User: What is the starting design, and how does it sit on its target?

Target sequence: MVKDHDIQVGEVVKSARQTLRFSLRIFKGTKFIDIRTFSPLTEGGEPKPTAKGVSVPPHLWPEFRKVLARVDKALCEQKWLDEEDLCGDEG

Starting nanobody: QVQLQESGGGLVQAGGSLRLSCAASGQTDSTYAMGWFRQAPGKEREFVALIMFIPGGTYYADSVQGRFTISRDNAETTVYLQMNSLKPEDTAVYYCAALDDDDDNPDGDLIYWGQGTQVTVSS

Computed backbone of the complex, before any changes:
């Protein structure tokens, strides 16, 4: 029986109060990558998970990454971003 | 609207145990988590425990880790707080909280509070 686990991998700041947290989790034997908004429940409190997020099974992660690369390309084509590192010849 | 009804509080000797219950009713469709907070006289309300319904997970304050266990009844929106190895510093009014997803406000969620239940731990 695998114990529950929560490895925080990183965060992206969304606003003054909220972050988008990437975690590797095991809950009741199930492994998943969790990408979720964290926000304080009370003023000055530690951020806690919110309903806004997605859980990705690990076996789907390679395909998830391929689709994310397509998002990069689409962002550049639509000119929502023009970051050289993202919209250039990046490899 | 979500209504919360706590029960299970009381007086107990240090080292003892209590189990708090909180039943949620009303429009619970958007409730994604429930938890417990507590407030001792002269102090700010503090986080105790949270259980996420989706994707799942339990979270605890450092001061209660290992002694308290939050759980829920899958058949109903009812959560429990099993409090073991109680200490006098656990004395407080314990409030149930329900966290609702606020579709109209992406920066914040709604928190519904119960009326509270007194827990008193005597030495």
């Amino acid at each position: 029986m695998v114990k529950d686990h929560d490895i925080q991998v990183g965060e992206v700041v969304k606003s003054a109060r909220q972050t988008l947290r990437f975690s590797l989790r095991i809950f009741k034997g199930t492994k998943f990558i969790d990408i979720r908004t964290f926000s304080p429940l009370t003023e000055g409190g530690e951020p806690k998970p919110t309903a806004k997020g997605v859980s990705v099974p690990p076996h789907l992660w390679p395909e998830f990454r391929k689709v994310l690369a397509r998002v990069d390309k689409a962002l550049c084509e639509q000119k929502w971003l023009d970051e050289e590192d993202l919209c250039g010849d990046e490899g | 609207q979500v209504q919360l009804q706590e029960s299970g509080g009381g007086l107990v000797q240090a080292g003892g145990s209590l189990r708090l219950s909180c039943a949620a009713s009303g429009q619970t469709d958007s409730t994604y988590a429930m938890g417990w907070f507590r407030q001792a006289p002269g102090k700010e309300r503090e986080f105790v425990a949270l259980i996420m319904f989706i994707p799942g997970g339990t979270y605890y304050a450092d001061s209660v880790q290992g002694r308290f266990t939050i759980s829920r009844d899958n058949a109903e929106t009812t959560v429990y707080l099993q409090m073991n190895s109680l200490k006098p510093e656990d004395t407080a009014v314990y409030y149930c909280a329900a966290l609702d997803d606020d579709d109209d406000n992406p920066d914040g969620d709604l928190i519904y509070w119960g009326q509270g239940t007194q827990v008193t731990v005597s030495s």

Advisor: The target is a transcriptional coactivator p15 (PC4) C-terminal domain-containing protein from Desulfobacca acetoxidans. All structures and outcomes here are predictions, with no binding measurements behind them. Numbering runs sequentially along each chain, not by an antibody scheme.

The nanobody mainly grips a target loop. Its Phe37, Leu99 and Ile111 gather around the target's Leu41, while its Leu50, Met52 and Tyr59 meet Pro49. Binder Phe47 lies against target Lys48, and binder Tyr32 against Thr50 and Ala51. In CDR3, Asp101 and Asp109 form salt bridges with the target's Lys52. The tip of CDR2 reaches the target's strands near Arg25, Phe32 and Arg36.

User: What does Leu99Trp in CDR3 do?

Advisor: Computed binding goes down. Binder Leu99 rests against the target's Leu41, and with tryptophan the mutant has no reliable placement. The large indole may not fit where leucine does.

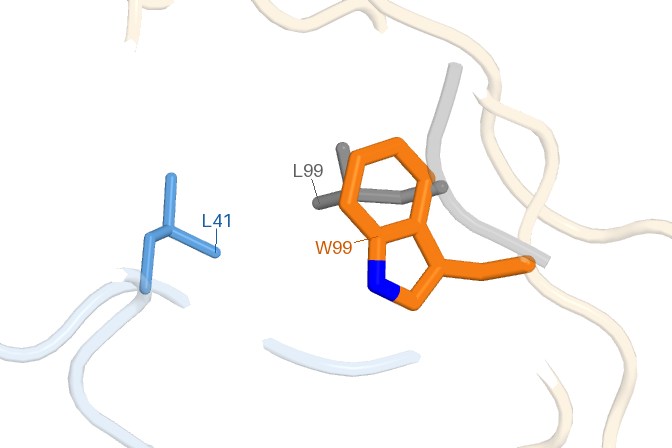
Leu99Trp beside target Leu41, with the old side chain gray, the new one orange and target residues blue. Here and below, any dashes link polar atoms that lie close in one sampled model; only those that persist from model to model count as bonds in the text.

User: How about Pro55Lys + Gly57Ile in CDR2?

Advisor: This mutant is expected to be a weaker binder than the start. Binder Pro55 lies against the target's Phe32 and Arg36, and Gly57 grazes Arg25 and Phe27; afterwards, the docking is uncertain. Lysine near arginines could be repelled, and isoleucine could strain the loop, but their effects cannot be separated.

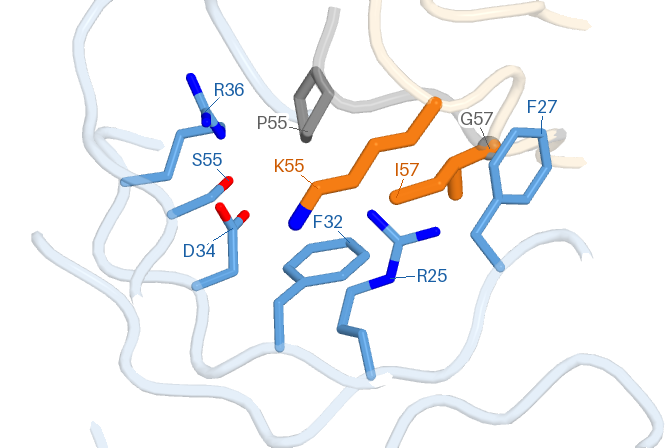
Pro55Lys + Gly57Ile laid onto the earlier design's pose, near target Arg25, Phe27, Phe32 and Arg36.

User: And Leu50Phe, also in CDR2?

Advisor: Computed binding stays about level, so the start remains the current lead. The side chain trades the target's Pro49 for Leu41, while binder Ile111 loses its hold on Leu41. The gain and losses plausibly cancel.

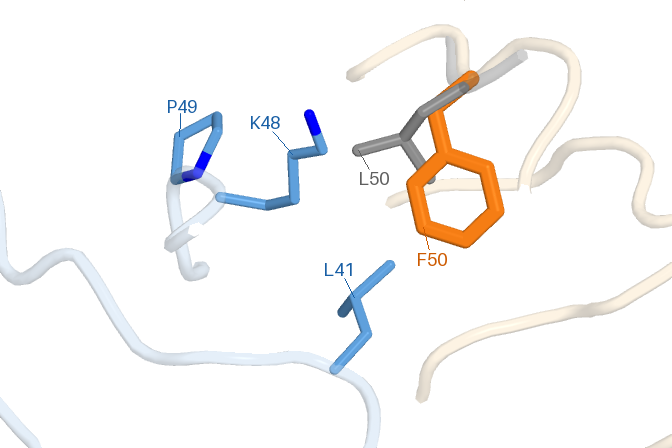
Leu50Phe with target Leu41, Lys48 and Pro49.

User: What happens with Met52Leu?

Advisor: It is expected to reduce affinity. Binder Met52 leans on the target's Pro49, whereas the mutant finds no convincing position. Shorter, branched leucine may fill this space less well with its present neighbors.

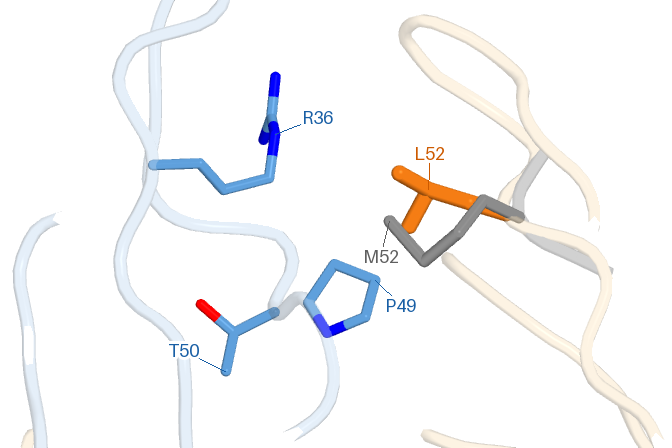
Met52Leu near target Arg36, Pro49 and Thr50.

User: Does Tyr59Asn in CDR2 change anything?

Advisor: It scores about even with the start and is not kept. Tyrosine sits against the target's Pro49, while asparagine only brushes Lys48 and Pro49. The ring seems dispensable in this design.

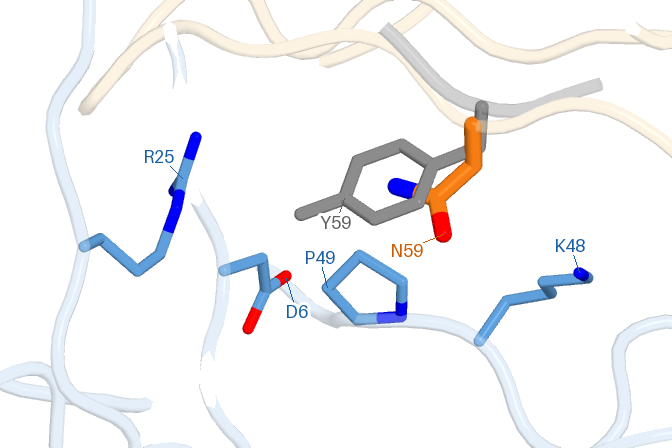
Tyr59Asn near target Asp6, Arg25, Lys48 and Pro49.

User: What about Gly56Ile in the same loop?

Advisor: The mutant scores below the start. Binder Gly56 makes a backbone hydrogen bond to the target's Arg25, and with isoleucine no dependable complex emerges. Glycine allows backbone angles that branched residues resist, which may matter here.

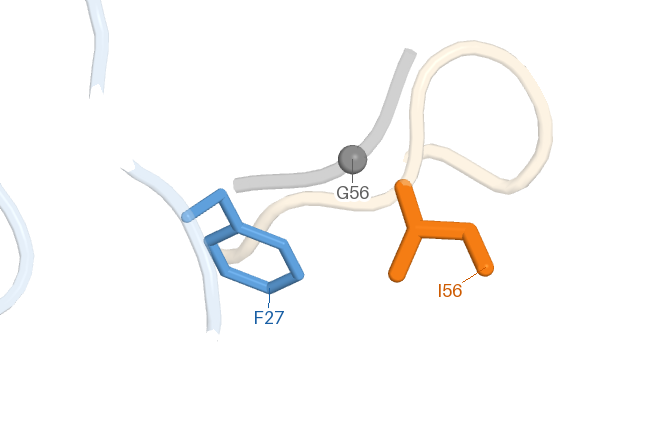
Gly56Ile beside target Phe27.

User: What if Leu50Phe + Met52Leu are combined?

Advisor: Together they are expected to enhance affinity, and this mutant becomes the current lead. Binder position 50, which originally met only the target's Pro49, now spans Leu41, Lys48 and Pro49, while Leu52 keeps methionine's contact with Pro49. Neither replacement helps alone, so the gain belongs to the pair. Perhaps the shorter leucine lets the ring settle across the target loop.

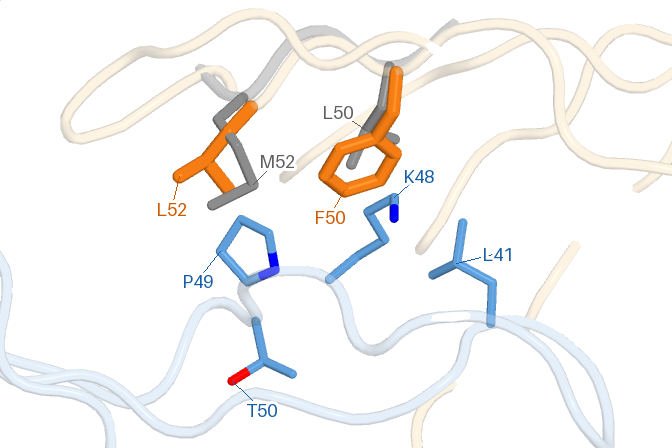
Leu50Phe + Met52Leu with target Leu41, Lys48, Pro49 and Thr50.

User: How does Tyr32Phe + Asp101Phe fare, in CDR1 and CDR3?

Advisor: Computed binding falls sharply against the current lead. Binder Tyr32 covers the target's Thr50 and Ala51, and Asp101 touches Ala51 and pairs with Lys52. The mutant cannot be placed with confidence. Losing the salt bridge is a plausible cause, though the missing hydroxyl or added bulk could also matter.

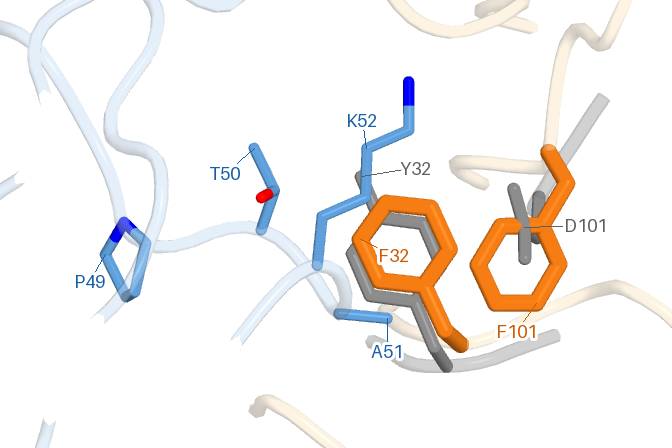
Tyr32Phe + Asp101Phe near target Pro49, Thr50, Ala51 and Lys52.

User: And Gly56Val + Ile111Phe, in CDR2 and CDR3?

Advisor: This is expected to be a much weaker binder. In the current lead, Gly56 hydrogen-bonds to the target's Arg25 and Ile111 just reaches Leu41; the mutant's position is unresolved. Another branched residue at 56 fits the idea that glycine is needed, but Phe111 may share the responsibility.

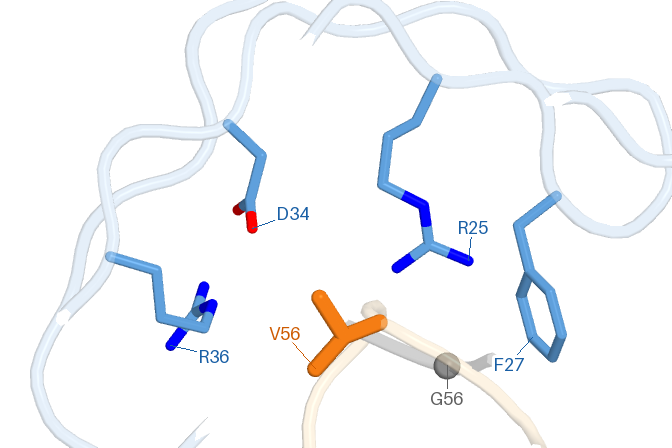
Gly56Val near target Arg25, Phe27, Asp34 and Arg36.

User: What does Pro55Met do?

Advisor: It scores far below the current lead. The binder's proline nestles against the target's Phe32 and Arg36, and methionine leaves the docking in doubt. Both are nonpolar, so proline's compact shape or its restraint on the backbone is probably what counts.

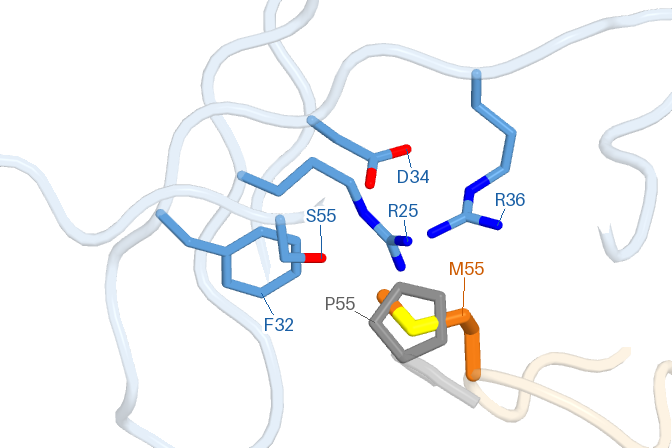
Pro55Met near target Arg25, Phe32, Arg36 and Ser55.

User: How about Tyr59Leu?

Advisor: Computed binding drops steeply. Binder Tyr59 now lies along both Lys48 and Pro49 of the target, and the leucine mutant has no trustworthy placement. Since asparagine is tolerated in the starting design, either leucine's shape suits the site poorly or the ring matters more alongside Phe50 and Leu52.

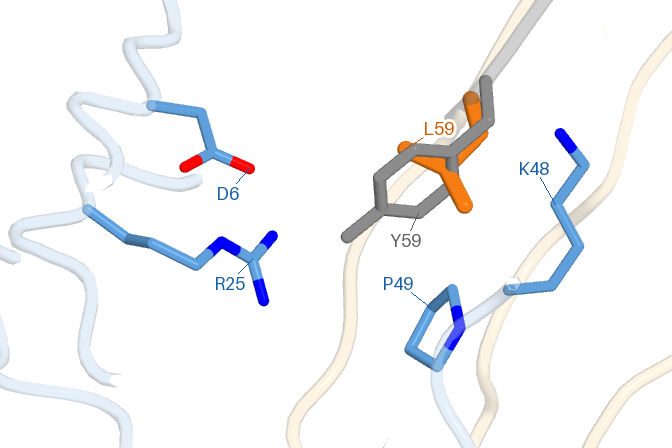
Tyr59Leu near target Asp6, Arg25, Lys48 and Pro49.

User: What is the prediction for Gly57Asp?

Advisor: It is expected to reduce affinity greatly. Binder Gly57 skims the target's Arg25 and Phe27, and with aspartate no clear binding arrangement appears. An acid might seem suited to the arginine, but this spot may lack room for a side chain or need glycine's flexibility.

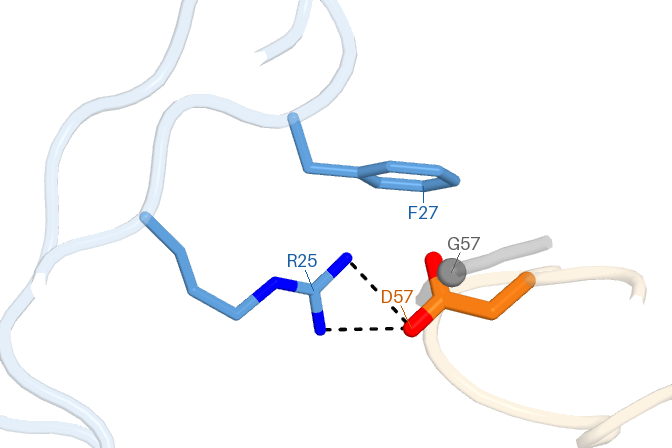
Gly57Asp beside target Arg25 and Phe27.

User: And Ile54Asp, also in CDR2?

Advisor: Computed binding goes up, making this the current lead. Both isoleucine and aspartate only graze the target's Arg36, so the contacts do not explain the gain. Longer-range attraction to the arginine is one possibility.

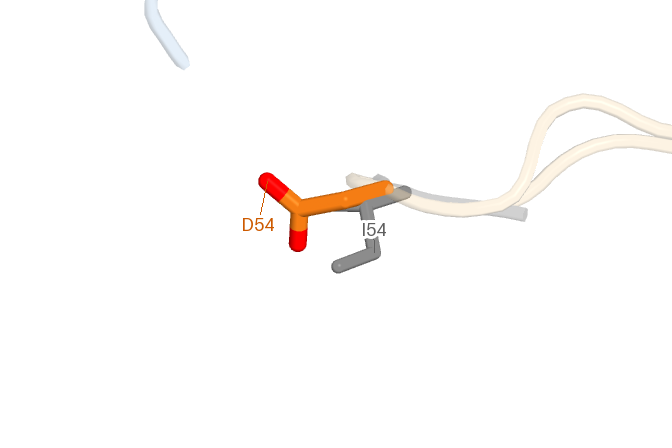
Ile54Asp, with no target residue close enough to be drawn.

User: What does Asp109His do in CDR3?

Advisor: The mutant is expected to be a stronger binder and takes over as the current lead. Aspartate's salt bridge with the target's Lys52 is gone, but histidine rests against Leu41 and hydrogen-bonds to its backbone. Binder Pro106 also gains a backbone hydrogen bond to Lys52. A ring offering both packing and a polar bond apparently outweighs this salt bridge.

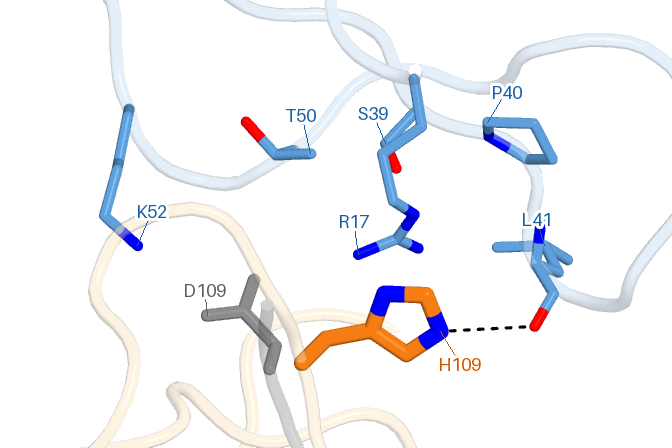
Asp109His near target Arg17, Ser39, Leu41 and Lys52.

User: How does Thr58Lys in CDR2 compare?

Advisor: Computed binding is essentially unchanged, and the replacement is not carried forward. Threonine lightly touches the target's Phe27, while lysine makes no lasting contact. This side chain seems to contribute little.

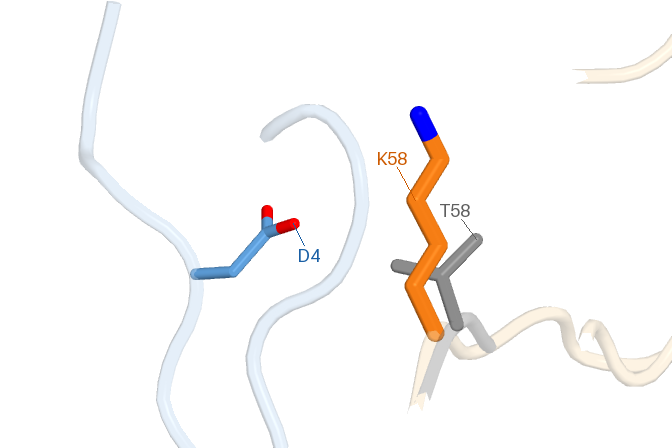
Thr58Lys with target Asp4.

User: What about Tyr32Lys + Leu52Phe?

Advisor: The mutant scores well below the current lead, by a large margin. Binder Lys32 retains the target's Ala51 but loses Thr50, while Phe52 adds Arg36 and Thr50 to its Pro49 contact. The nanobody shifts, and CDR2 gains contacts with the target's Arg25 and Ser55. Meanwhile, binder Phe47 and Phe50 leave target Leu41, and Phe37 leaves Thr42. Loosening that grip probably costs more than the new contacts return, though either replacement could be responsible.

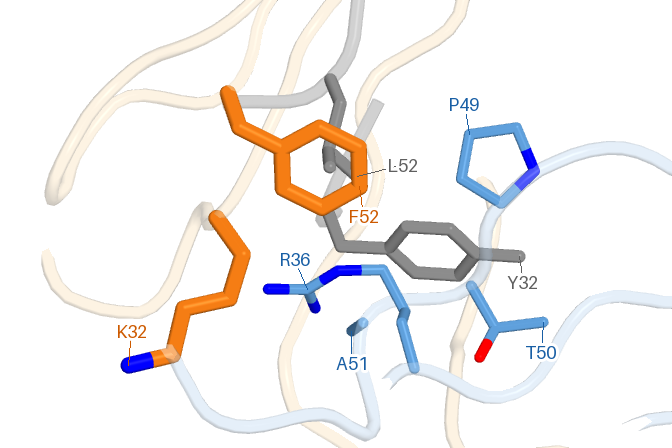
Tyr32Lys + Leu52Phe near target Arg36, Pro49, Thr50 and Ala51.

User: And Asp54Trp?

Advisor: A weaker binder than the current lead is expected. Tryptophan brushes the target's Arg36, as aspartate does, and also Ser55, without settling against either. With aspartate outscoring both isoleucine and tryptophan, this position seems to prefer a small acid to hydrophobic bulk.

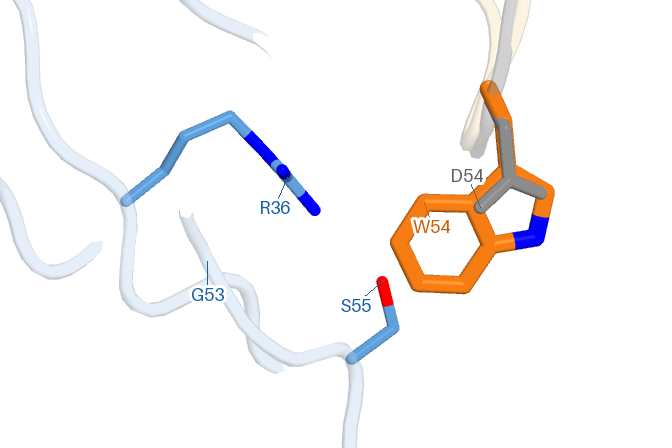
Asp54Trp near target Arg36, Gly53 and Ser55.

User: What happens with Leu110Glu in CDR3?

Advisor: It is expected to enhance affinity and becomes the current lead. Neither side chain holds a steady contact with the target, but other CDR3 contacts change. Binder Asp103 gains a salt bridge with the target's Lys52, and Asp107 gains one with Arg17 plus a backbone hydrogen bond to Ser39. Binder Pro106 loses its bond to Lys52. The effect looks indirect, perhaps through a reshaped loop.

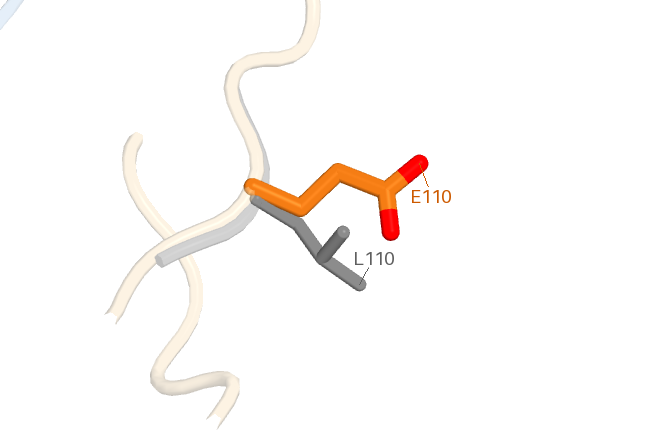
Leu110Glu, with no target residue near enough to be drawn.

User: Which design is best overall?

Advisor: The one carrying Leu50Phe + Met52Leu + Ile54Asp + Asp109His + Leu110Glu. Its computed binding is far better than the start's, though the predicted interface is only moderately confident.

Final sequence: QVQLQESGGGLVQAGGSLRLSCAASGQTDSTYAMGWFRQAPGKEREFVAFILFDPGGTYYADSVQGRFTISRDNAETTVYLQMNSLKPEDTAVYYCAALDDDDDNPDGHEIYWGQGTQVTVSS

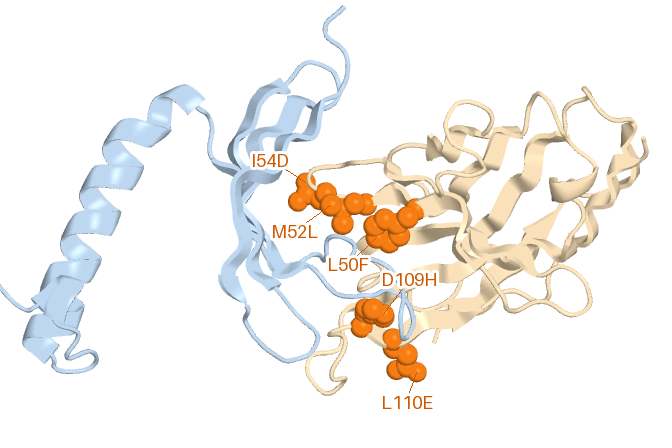
The whole final complex, with the target pale blue, the binder pale orange and side chains that differ from the start as orange spheres.

User: So what does this target want from a binder?

Advisor: The predictions favor a fitted, largely nonpolar grip on the target's Leu41, Lys48 and Pro49. Binder Phe37, Phe47, Phe50, Tyr59 and Leu99 supply it, with Leu52 helpful when paired with Phe50. His109 adds packing and a hydrogen bond at target Leu41, and Tyr32 covers target Thr50 and Ala51.

Against the target's strands, they favor keeping the binder's Pro55, Gly56 and Gly57, preceded by an aspartate at 54. In CDR3, binder Asp101 and Asp103 pair with target Lys52, and Asp107 with Arg17, while glutamate at 110 appears to help indirectly.

They disfavor larger side chains at binder positions 55 to 57, tryptophan at 54 or 99, leucine at 59, and the paired replacements of Tyr32 with Asp101 or Leu52. Above all, avoid gaining contacts elsewhere at the expense of the grip on the target's Leu41.